Target, a bacterial ABC transporter ATP-binding protein: MSEKSVTPIIDVRELRKIYFLEKIQVKGINNVSFQIYPGDFISIMGPSGSGKSTLMNILGCLDAPTSGQYFLEQEEVSHLKENQLATIRNRKIGFVFQNFNLLPKLNAFQNVELPLLYAGIPKTIRREMVNSLLEKVGLSQRKYHRPNQLSGGQIQRVAIARALANNPSIILADEPTGNLDSRSGEEVMEVFQKLNEQGKTIILVTHEQDIAFHSKRILRFRDGQLEKEEHVDTPRKAEDFLQSAKETLEAS

Starting design, a 66-residue minibinder: MSSMLLYFLKQMGLKYEDVKEAIENPEDEEVAEALANAKMKALGNDDEDDKEIFRELFRWMIAQIR

Predicted complex (target, then binder):
């Protein structure tokens, strides 16, 4: 291979994040370097205190590193001021959260609409976009249901639709299956895998080994450092699990 | 602080400490209304359904901070 023509969508160089607790400093991230390329599907794993949550917040432009560099789509974002970071978040990053993903008193339509609303997009345009997004995650018939009328897996699929609203460059998911049974978790992973097959870059933070094996690469963290980077030769396909589970149910 | 709370605080241009100090007053609904009015004004938006969405977002935020 004479030349790699692919430019990383995320480039992290000697990244550090230090917290001061009382009189001591705690190294949340201690000299981390790695790249993520367009169309990657990455899992970030590690024990409690490993730095994975700190890294997620920095990648999501919710926090700034103490030192080092972070490039998102070739733009250095590591030391931008908060108003500049907000613009980057709004344009480039879609978030999926573990707990209480949706605002409980808003219906699915309103939850998906929210990023478009605070981006100032006119109501008639928002309606068309939200309908398309809900169709993409298979929830067109549930658009006026509130979260208490949806399964946990359906709630997370609405959250994925919300994360897609501003057509982000990356999807950043924090334990998106952490509160789901295995079938519902696979339904959520199927959506992520289909999005990745369509070219979306997916970054998943999880402690669940089975979930991490749905991705193409695993970054393992320990004590604020990148301990190991693994290639997943044959990612687990949620579609195959769901088809097998359906066949077992029909045979019983 | 959950990542979801941090995210929405950042998206609304709010600091945790400022909201926490504001809700030490007795009326959480007054804080949610004031934040919703400020956001609607910043967007130049006068739609009452849109304002209710912001009001509910801010009610949720206040509940998380308490």
């Amino acid at each position: 291979m004479s030349e790699k023509s692919v430019t990383p969508i995320i480039d992290v160089r000697e990244l550090r994040k230090i917290y001061f607790l009382e009189k001591i400093q705690v190294k949340g991230i201690n000299n981390v370097s790695f790249q993520i390329y367009p169309g990657d599907f990455i899992s970030i794993m590690g024990p409690s205190g490993s730095g994975k949550s700190t890294l997620m917040n920095i990648l999501g432009c919710l926090d700034a590193p103490t030192s080092g560099q972070y490039f998102l789509e070739q733009e250095e974002v590591s030391h931008l001021k908060e108003n500049q970071l907000a613009t980057i978040r709004n344009r480039k990053i879609g978030f999926v959260f573990q707990n209480f993903n949706l605002l409980p008193k808003l219906n699915a339509f309103q939850n998906v609409e929210l990023p478009l609303l605070y981006a100032g997009i006119p109501k008639t345009i928002r309606r068309e976009m939200v309908n398309s997004l809900l169709e993409k995650v298979g929830l067109s018939q549930r658009k006026y249901h509130r979260p208490n009328q949806l399964s946990g897996g359906q709630i997370q699929r609405v959250a994925i639709a919300r994360a897609l609203a501003n057509n982000p460059s990356i999807i950043l998911a924090d334990e998106p299956t952490g509160n789901l049974d295995s079938r519902s978790g696979e339904e959520v992973m199927e959506v992520f895998q289909k999005l990745n097959e369509q070219g979306k870059t997916i970054i998943l933070v999880t402690h669940e080994q089975d979930i991490a094996f749905h991705s193409k690469r695993i970054l393992r963290f320990r004590d604020g450092q990148l301990e190991k980077e693994e290639h997943v030769d044959t990612p687990r396909k949620a579609e195959d699990f769901l088809q097998s589970a359906k066949e077992t149910l029909e045979a019983s | 602080m959950s990542s979801m709370l941090l995210y929405f605080l950042k998206q609304m241009g709010l600091k945790y400490e400022d909201v926490k100090e504001a809700i030490e007053n007795p009326e959480d609904e007054e804080v949610a209304e004031a934040l919703a009015n400020a956001k609607m004004k910043a967007l130049g938006n006068d739609d009452e359904d849109d304002k209710e969405i912001f009001r509910e977002l801010f009610r949720w935020m206040i509940a998380q901070i308490r």

The site on the target combines hydrophobic side chains, including L62, F95, F97, L103, L114, L117 and Y118, with charged ones such as E82, R89, E113, K123 and R126. The binder meets it mainly through helices 1 and 4. Every structure and outcome here is a computed prediction, untested by experiment. Each design is made from, and compared with, the best so far, which we call the incumbent.

Problem. Q11, in binder helix 1, hydrogen-bonds to the target's R89, N90 and Y118 and rests against the Y118 ring. If we swap in Q11E, does the binder hold on any differently?

Solution. Not really; the prediction is about the same, and we keep the starting design. Glutamate forms a salt bridge with R89 and retains the other contacts, so it probably does much the same job as glutamine.

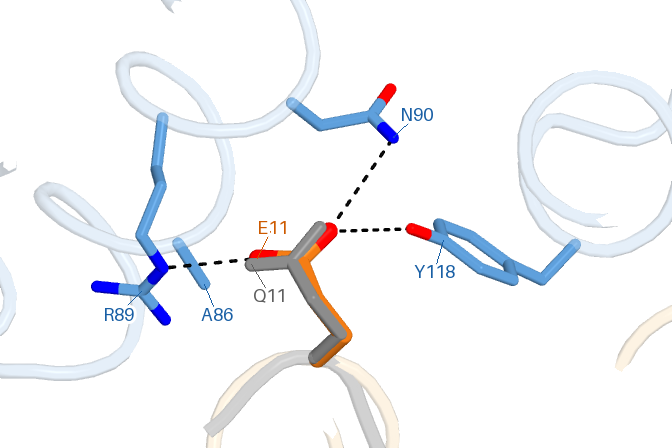
Q11E with target A86, R89, N90 and Y118; close-ups show the old side chain gray, the new one orange and target residues blue. Dashes in these pictures mark polar contacts in a single prediction; the text goes by what most predictions agree on, which may be fewer bonds.

Problem. L6, also in helix 1, lies against the target's L62. Is L6A a stronger binder than the incumbent, or a weaker one?

Solution. Neither; predicted binding is equivalent, and the incumbent stays. Alanine only grazes L62, suggesting that this contact contributes little.

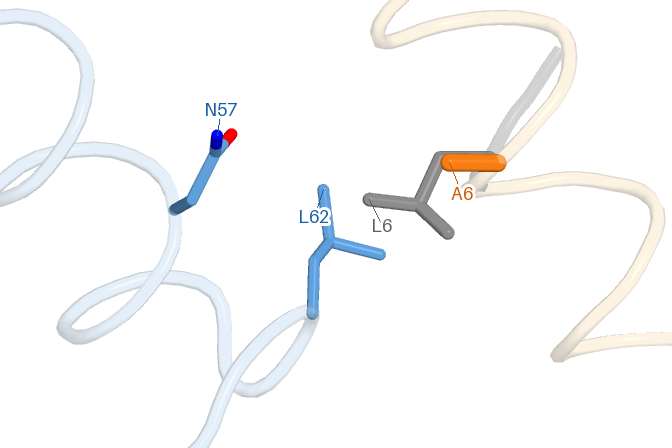
L6A with target N57 and L62.

Problem. A32 and N37, in binder helix 3, make no lasting contact with the target. Does A32V/N37D raise, lower or preserve binding?

Solution. It raises predicted binding and becomes the incumbent, so both replacements carry forward. Neither new residue engages the target. The contacts leave the gain unexplained, and we cannot credit either replacement alone.

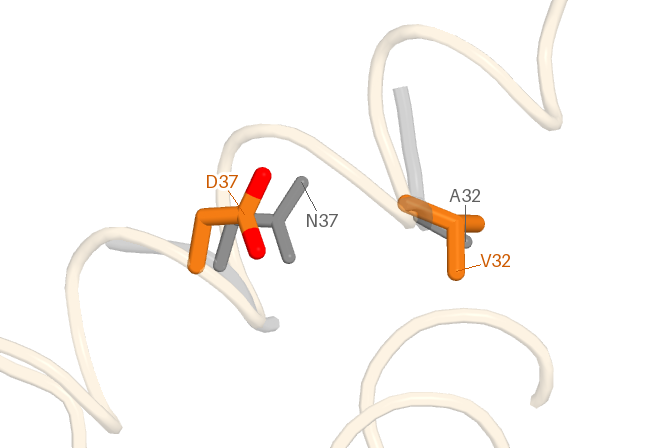
A32V/N37D, with no target residue near enough to draw.

Problem. Binder L6 touches the target's L62, while I53, in helix 4, sits against its L106 and L117. What is the verdict on L6V/I53F?

Solution. Very unfavorable: predicted binding is far weaker. V6 loses L62, while F53 additionally reaches the target's Q110, E113 and L114. Elsewhere, binder Y7 and F54 lose a hydrogen bond and packing, respectively, with Y118, and binder F8 leaves L114. Since alanine is tolerated at 6, crowding by the new ring is plausible, though valine's poor fit to helices could contribute.

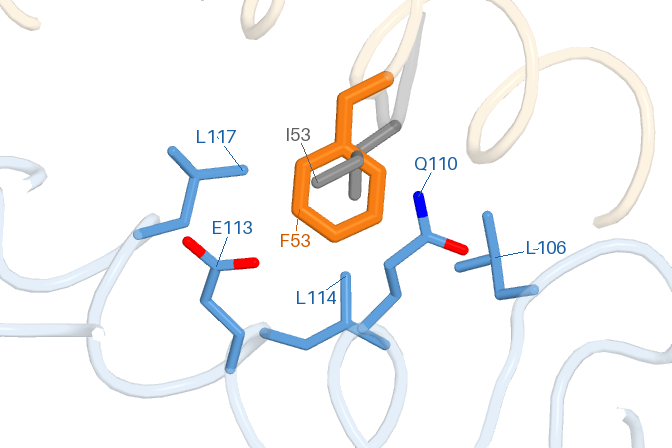
I53F with target L106, Q110, E113, L114 and L117.

Problem. Y7, in binder helix 1, nestles against the target's L62, F95 and F97 and hydrogen-bonds to Y118. I53 again starts on L106 and L117. Would Y7M/I53F make the binder better?

Solution. Probably not; it looks worse in the prediction. Methionine keeps L62 and F97 but gives up F95 and the hydrogen bond. F53 spreads as before, and binder F8 again loses L114. That recurrence hints that the ring displaces its neighbors, although neither design isolates it.

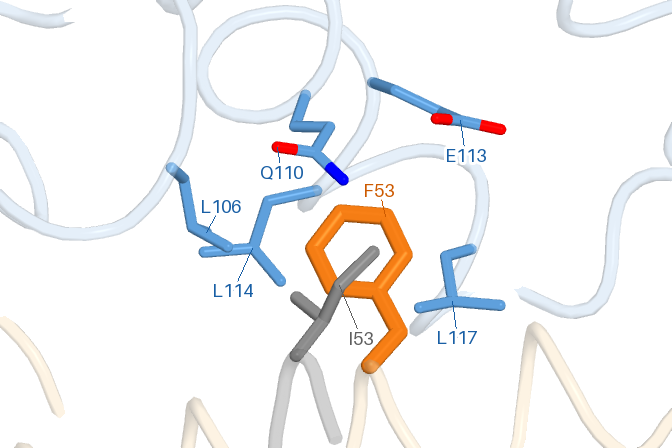
I53F in the Y7M/I53F design, with target L106, Q110, E113, L114 and L117.

Problem. In helix 1, M4 touches the target's F97, N101 and L102, and F8 touches L114. If we swap in M4L/F8W, does the binder's hold change?

Solution. Yes, it is predicted to loosen. L4 trades L102 for F100, W8 still meets L114, and binder S3 loses a hydrogen bond to the target's N57. A branched leucine or a larger ring may seat the helix less well; we cannot tell which.

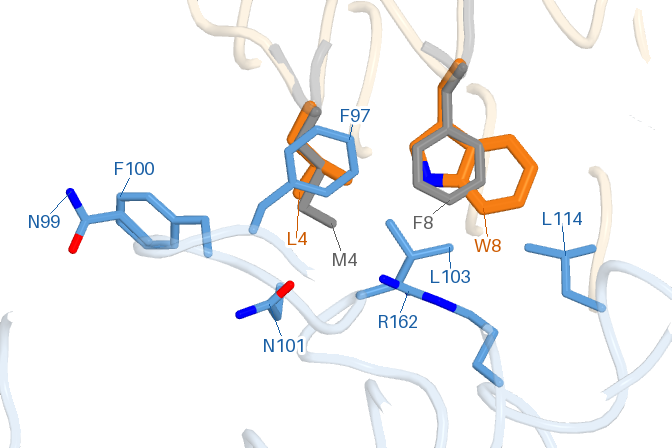
M4L/F8W with target F97, N99, F100, N101, L103, L114 and R162.

Problem. D47, in a binder loop, forms a salt bridge with the target's K123, and E56, in helix 4, lies against K105 and L106. Which describes D47M/E56Y: stronger or weaker?

Solution. Weaker, by prediction. Y56 adds packing with L103 and a hydrogen bond to the K105 backbone, but M47 merely touches K123. Binder Y7 and Q11 also lose hydrogen bonds to Y118 and R89, respectively. The polar losses may outweigh the gains.

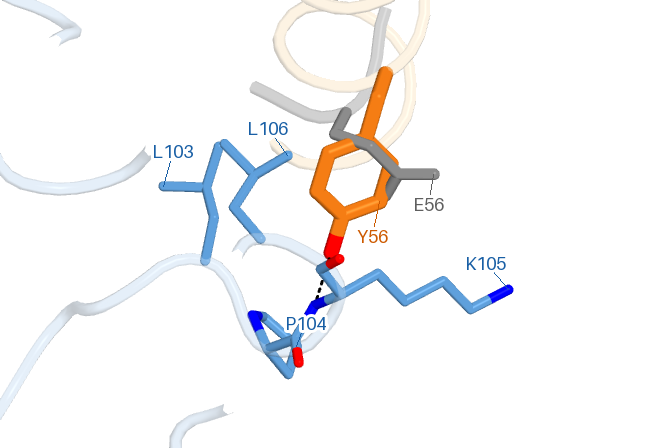
E56Y with target L103, P104, K105 and L106.

Problem. K10, in binder helix 1, lies along the target's L62, E82 and R89, forming a salt bridge with E82. Does K10E raise, lower or preserve binding?

Solution. It roughly preserves predicted binding, and the incumbent stays. The binder shifts, and E10 pairs with R89 while sitting near the like-charged E82. Binder Y7 loses its hydrogen bond, but F8 gains the target's L103 and R162. With both charges on offer, this spot can apparently partner either sign.

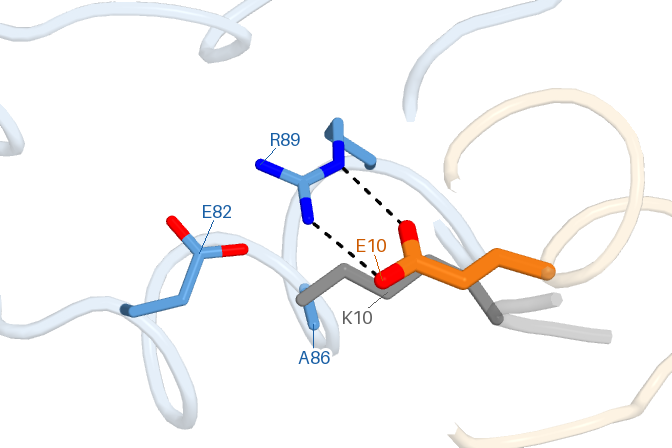
K10E with target E82, A86 and R89, the old binder laid onto the new pose.

Problem. K39, in binder helix 3, just brushes the target's Y118. What is the verdict on K39Y?

Solution. Unfavorable: weaker predicted binding. The tyrosine hardly reaches Y118 either. Binder L57 gains contact with Y118, but L43 loses it and Y7 loses its hydrogen bond there. The added ring may disturb the arrangement around Y118.

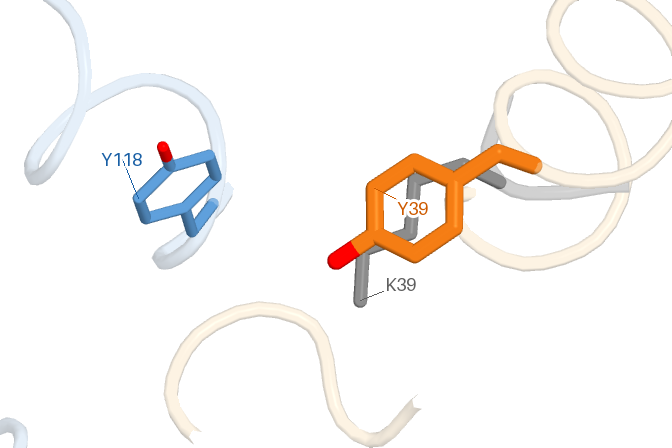
K39Y with target Y118.

Problem. D50, in binder helix 4, touches the target's L117 and forms a salt bridge with R126, close to the like-charged E113. Would D50E make the binder better?

Solution. Probably not; the modelled binding is worse. Glutamate keeps the same partners, and binder Q11 gains a hydrogen bond to N90, but neighboring D49 loses its salt bridge to the target's K123. The extra length may upset this cluster of charges.

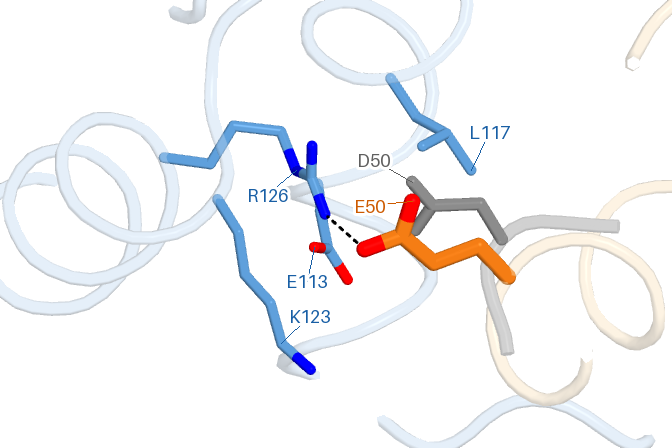
D50E with target E113, L117, K123 and R126.

Problem. Take D50 again, beside the target's L117, E113 and R126. If we swap in D50Y, does the binder hold on any differently?

Solution. Yes, its predicted hold is far weaker. Tyrosine lies against L117 and hydrogen-bonds to its backbone, but the R126 salt bridge is gone. Together with D50E, this suggests that both negative charge and short reach matter here.

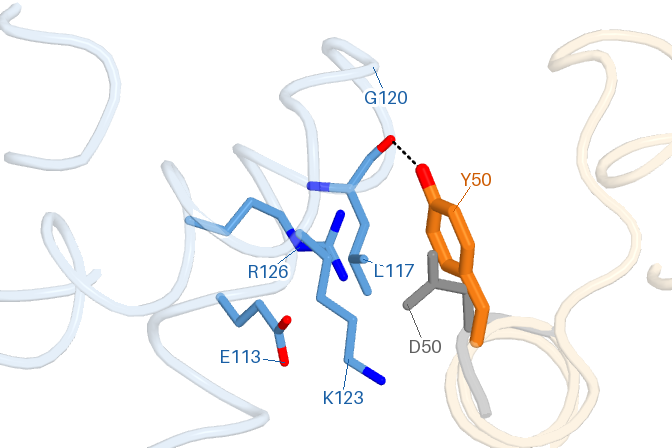
D50Y with target E113, L117, G120, K123 and R126.

Problem. In the incumbent, Q11 hydrogen-bonds to the target's R89 and leans on Y118. Is Q11L stronger or weaker?

Solution. It is predicted to be weaker. Leucine keeps the Y118 packing but cannot bond to R89. Since glutamate is tolerated, the position seems to need a polar tip that can engage the arginine.

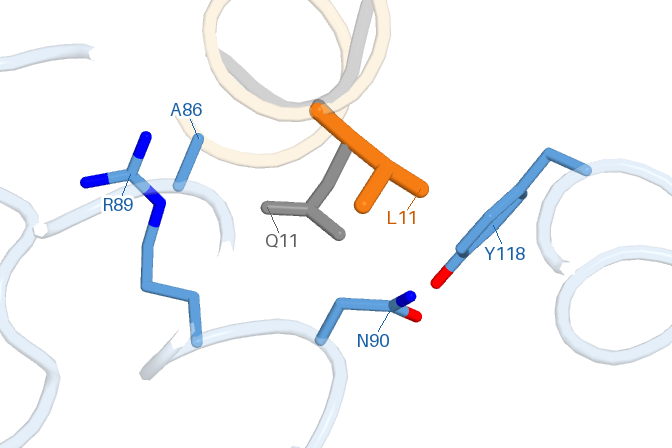
Q11L with target A86, R89, N90 and Y118.

Problem. Binder Y7 touches the target's L62, F95 and F97 and hydrogen-bonds to Y118, while F8 touches L114. Does Y7F/F8N raise, lower or preserve binding?

Solution. It lowers predicted binding. F7 keeps the packing but lacks the hydroxyl for Y118. N8 exchanges L114 for a hydrogen bond to the target's N101, and binder Q11 slips off Y118. Either replacement could be responsible.

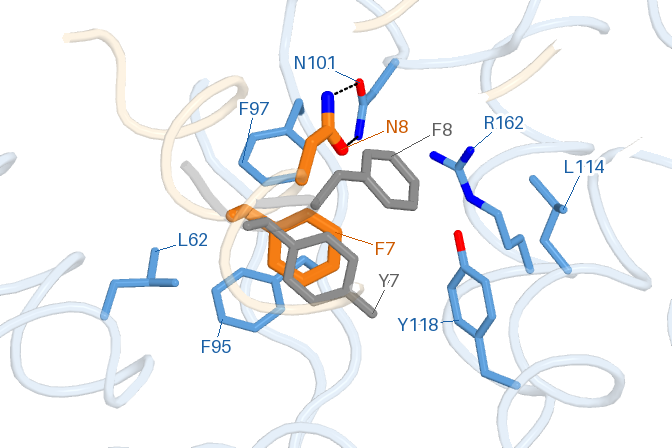
Y7F/F8N with target L62, F95, F97, N101, L114, Y118 and R162.

Problem. Neither M1, at the binder's tip, nor E21, in helix 2, steadily touches the target. What is the verdict on M1P/E21R?

Solution. Favorable: predicted binding is stronger, and both replacements enter the incumbent. P1 and R21 also stay off the target, so any benefit is presumably indirect, perhaps through the binder's fold or overall charge.

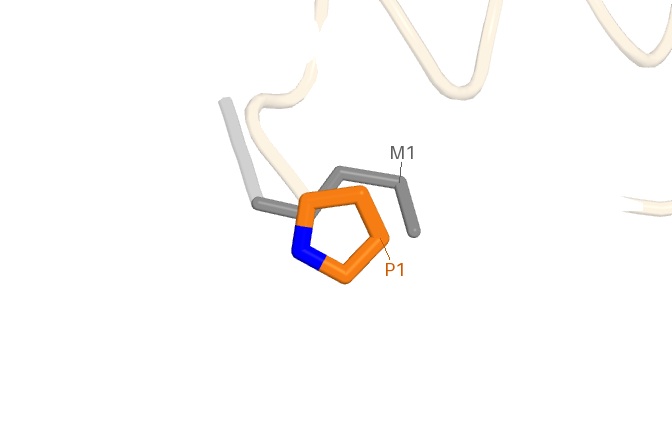
M1P, with no target residue near enough to draw.

Problem. E27, in a binder loop, has no persistent target contact. Would E27P make the binder better?

Solution. Probably, yes; the prediction improves, and P27 joins the incumbent. It adds no contact. Proline restricts backbone motion and may steady the loop between helices 2 and 3.

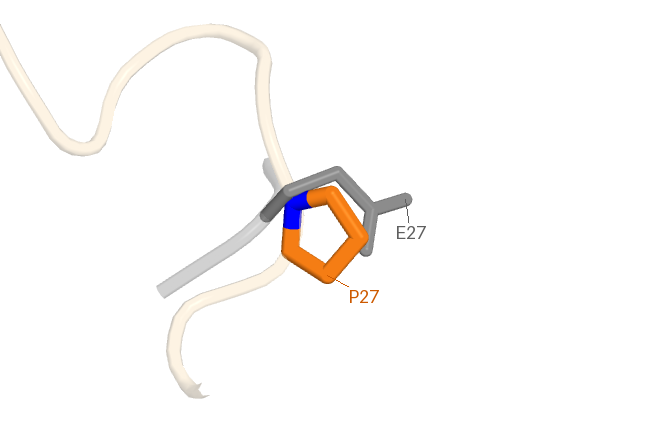
E27P, with no target residue near enough to draw.

Problem. Binder Y7 still rests on the target's L62, F95 and F97 and hydrogen-bonds to Y118. If we swap in Y7I, does the hold change?

Solution. Yes, it is predicted to weaken. Isoleucine reaches the same hydrophobic partners but cannot bond to Y118, and binder Q11 loses its bond to R89. Methionine and phenylalanine also lack the hydroxyl, which suggests it helps, although only this design changes position 7 alone and K10E loses the bond without a net cost.

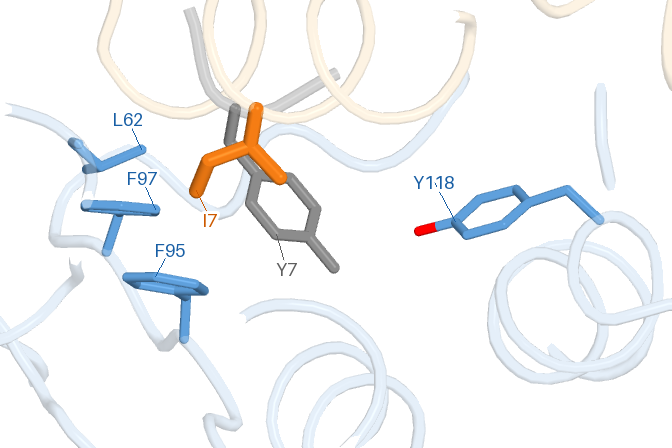
Y7I with target L62, F95, F97 and Y118.

Problem. Binder K10 lies along the target's L62, E82 and R89, with a salt bridge to E82. Is K10L stronger or weaker?

Solution. Far weaker, by prediction. Leucine touches only R89, and the binder shifts, pulling S3 off the target's F97 and M4 off N101 and L102. Lysine and glutamate each find a charged partner here; leucine cannot, which probably removes an anchor for helix 1.

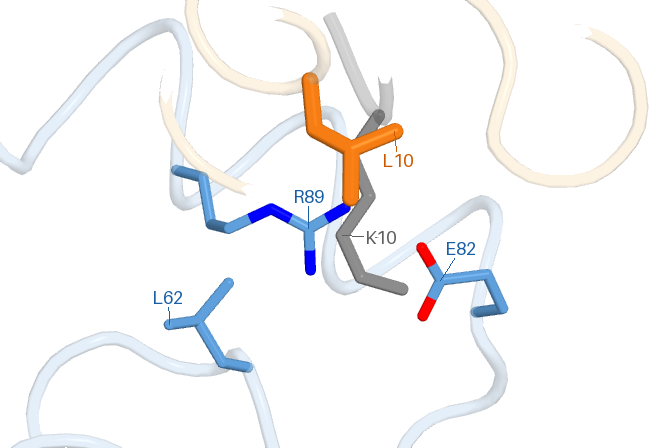
K10L with target L62, E82 and R89.

The best design overall carries M1P/E21R/E27P/A32V/N37D, and its confidently modelled interface is predicted to bind far better than the start: PSSMLLYFLKQMGLKYEDVKRAIENPPDEEVVEALADAKMKALGNDDEDDKEIFRELFRWMIAQIR

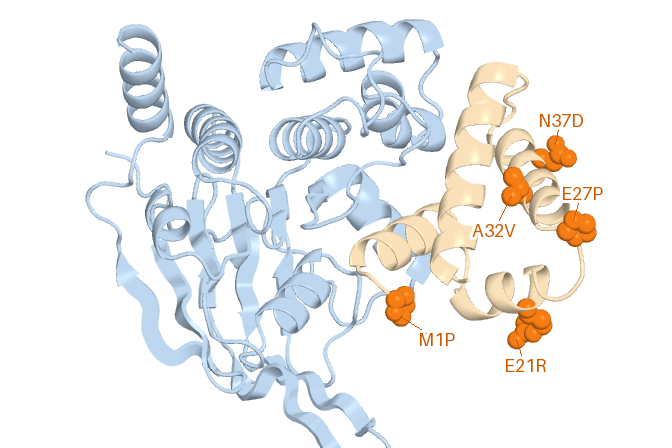
The final complex, with the target pale blue, the binder pale orange and side chains that differ from the start as orange spheres.

What does this target want? The predictions favor keeping the original interface, since all the gains come from residues without steady target contact. In binder helix 1, they favor M4 and F8 against the target's F97 and L114, tyrosine at 7 for both packing and bonding to Y118, a charge at 10, and a polar partner for R89 at 11. Position 6 tolerates alanine.

In and around binder helix 4, they favor D47 and D49 facing the target's K123 and a short acid at 50 facing R126. I53, F54, L57 and W60 supply hydrophobic cover for the target's L103, L114, L117 and Y118. The predictions disfavor hydrophobic replacements at binder positions 7, 10 and 11, tyrosine at 39 or 50, and a longer acid at 50. Phenylalanine at 53 also looks risky, though it appears only in paired replacements.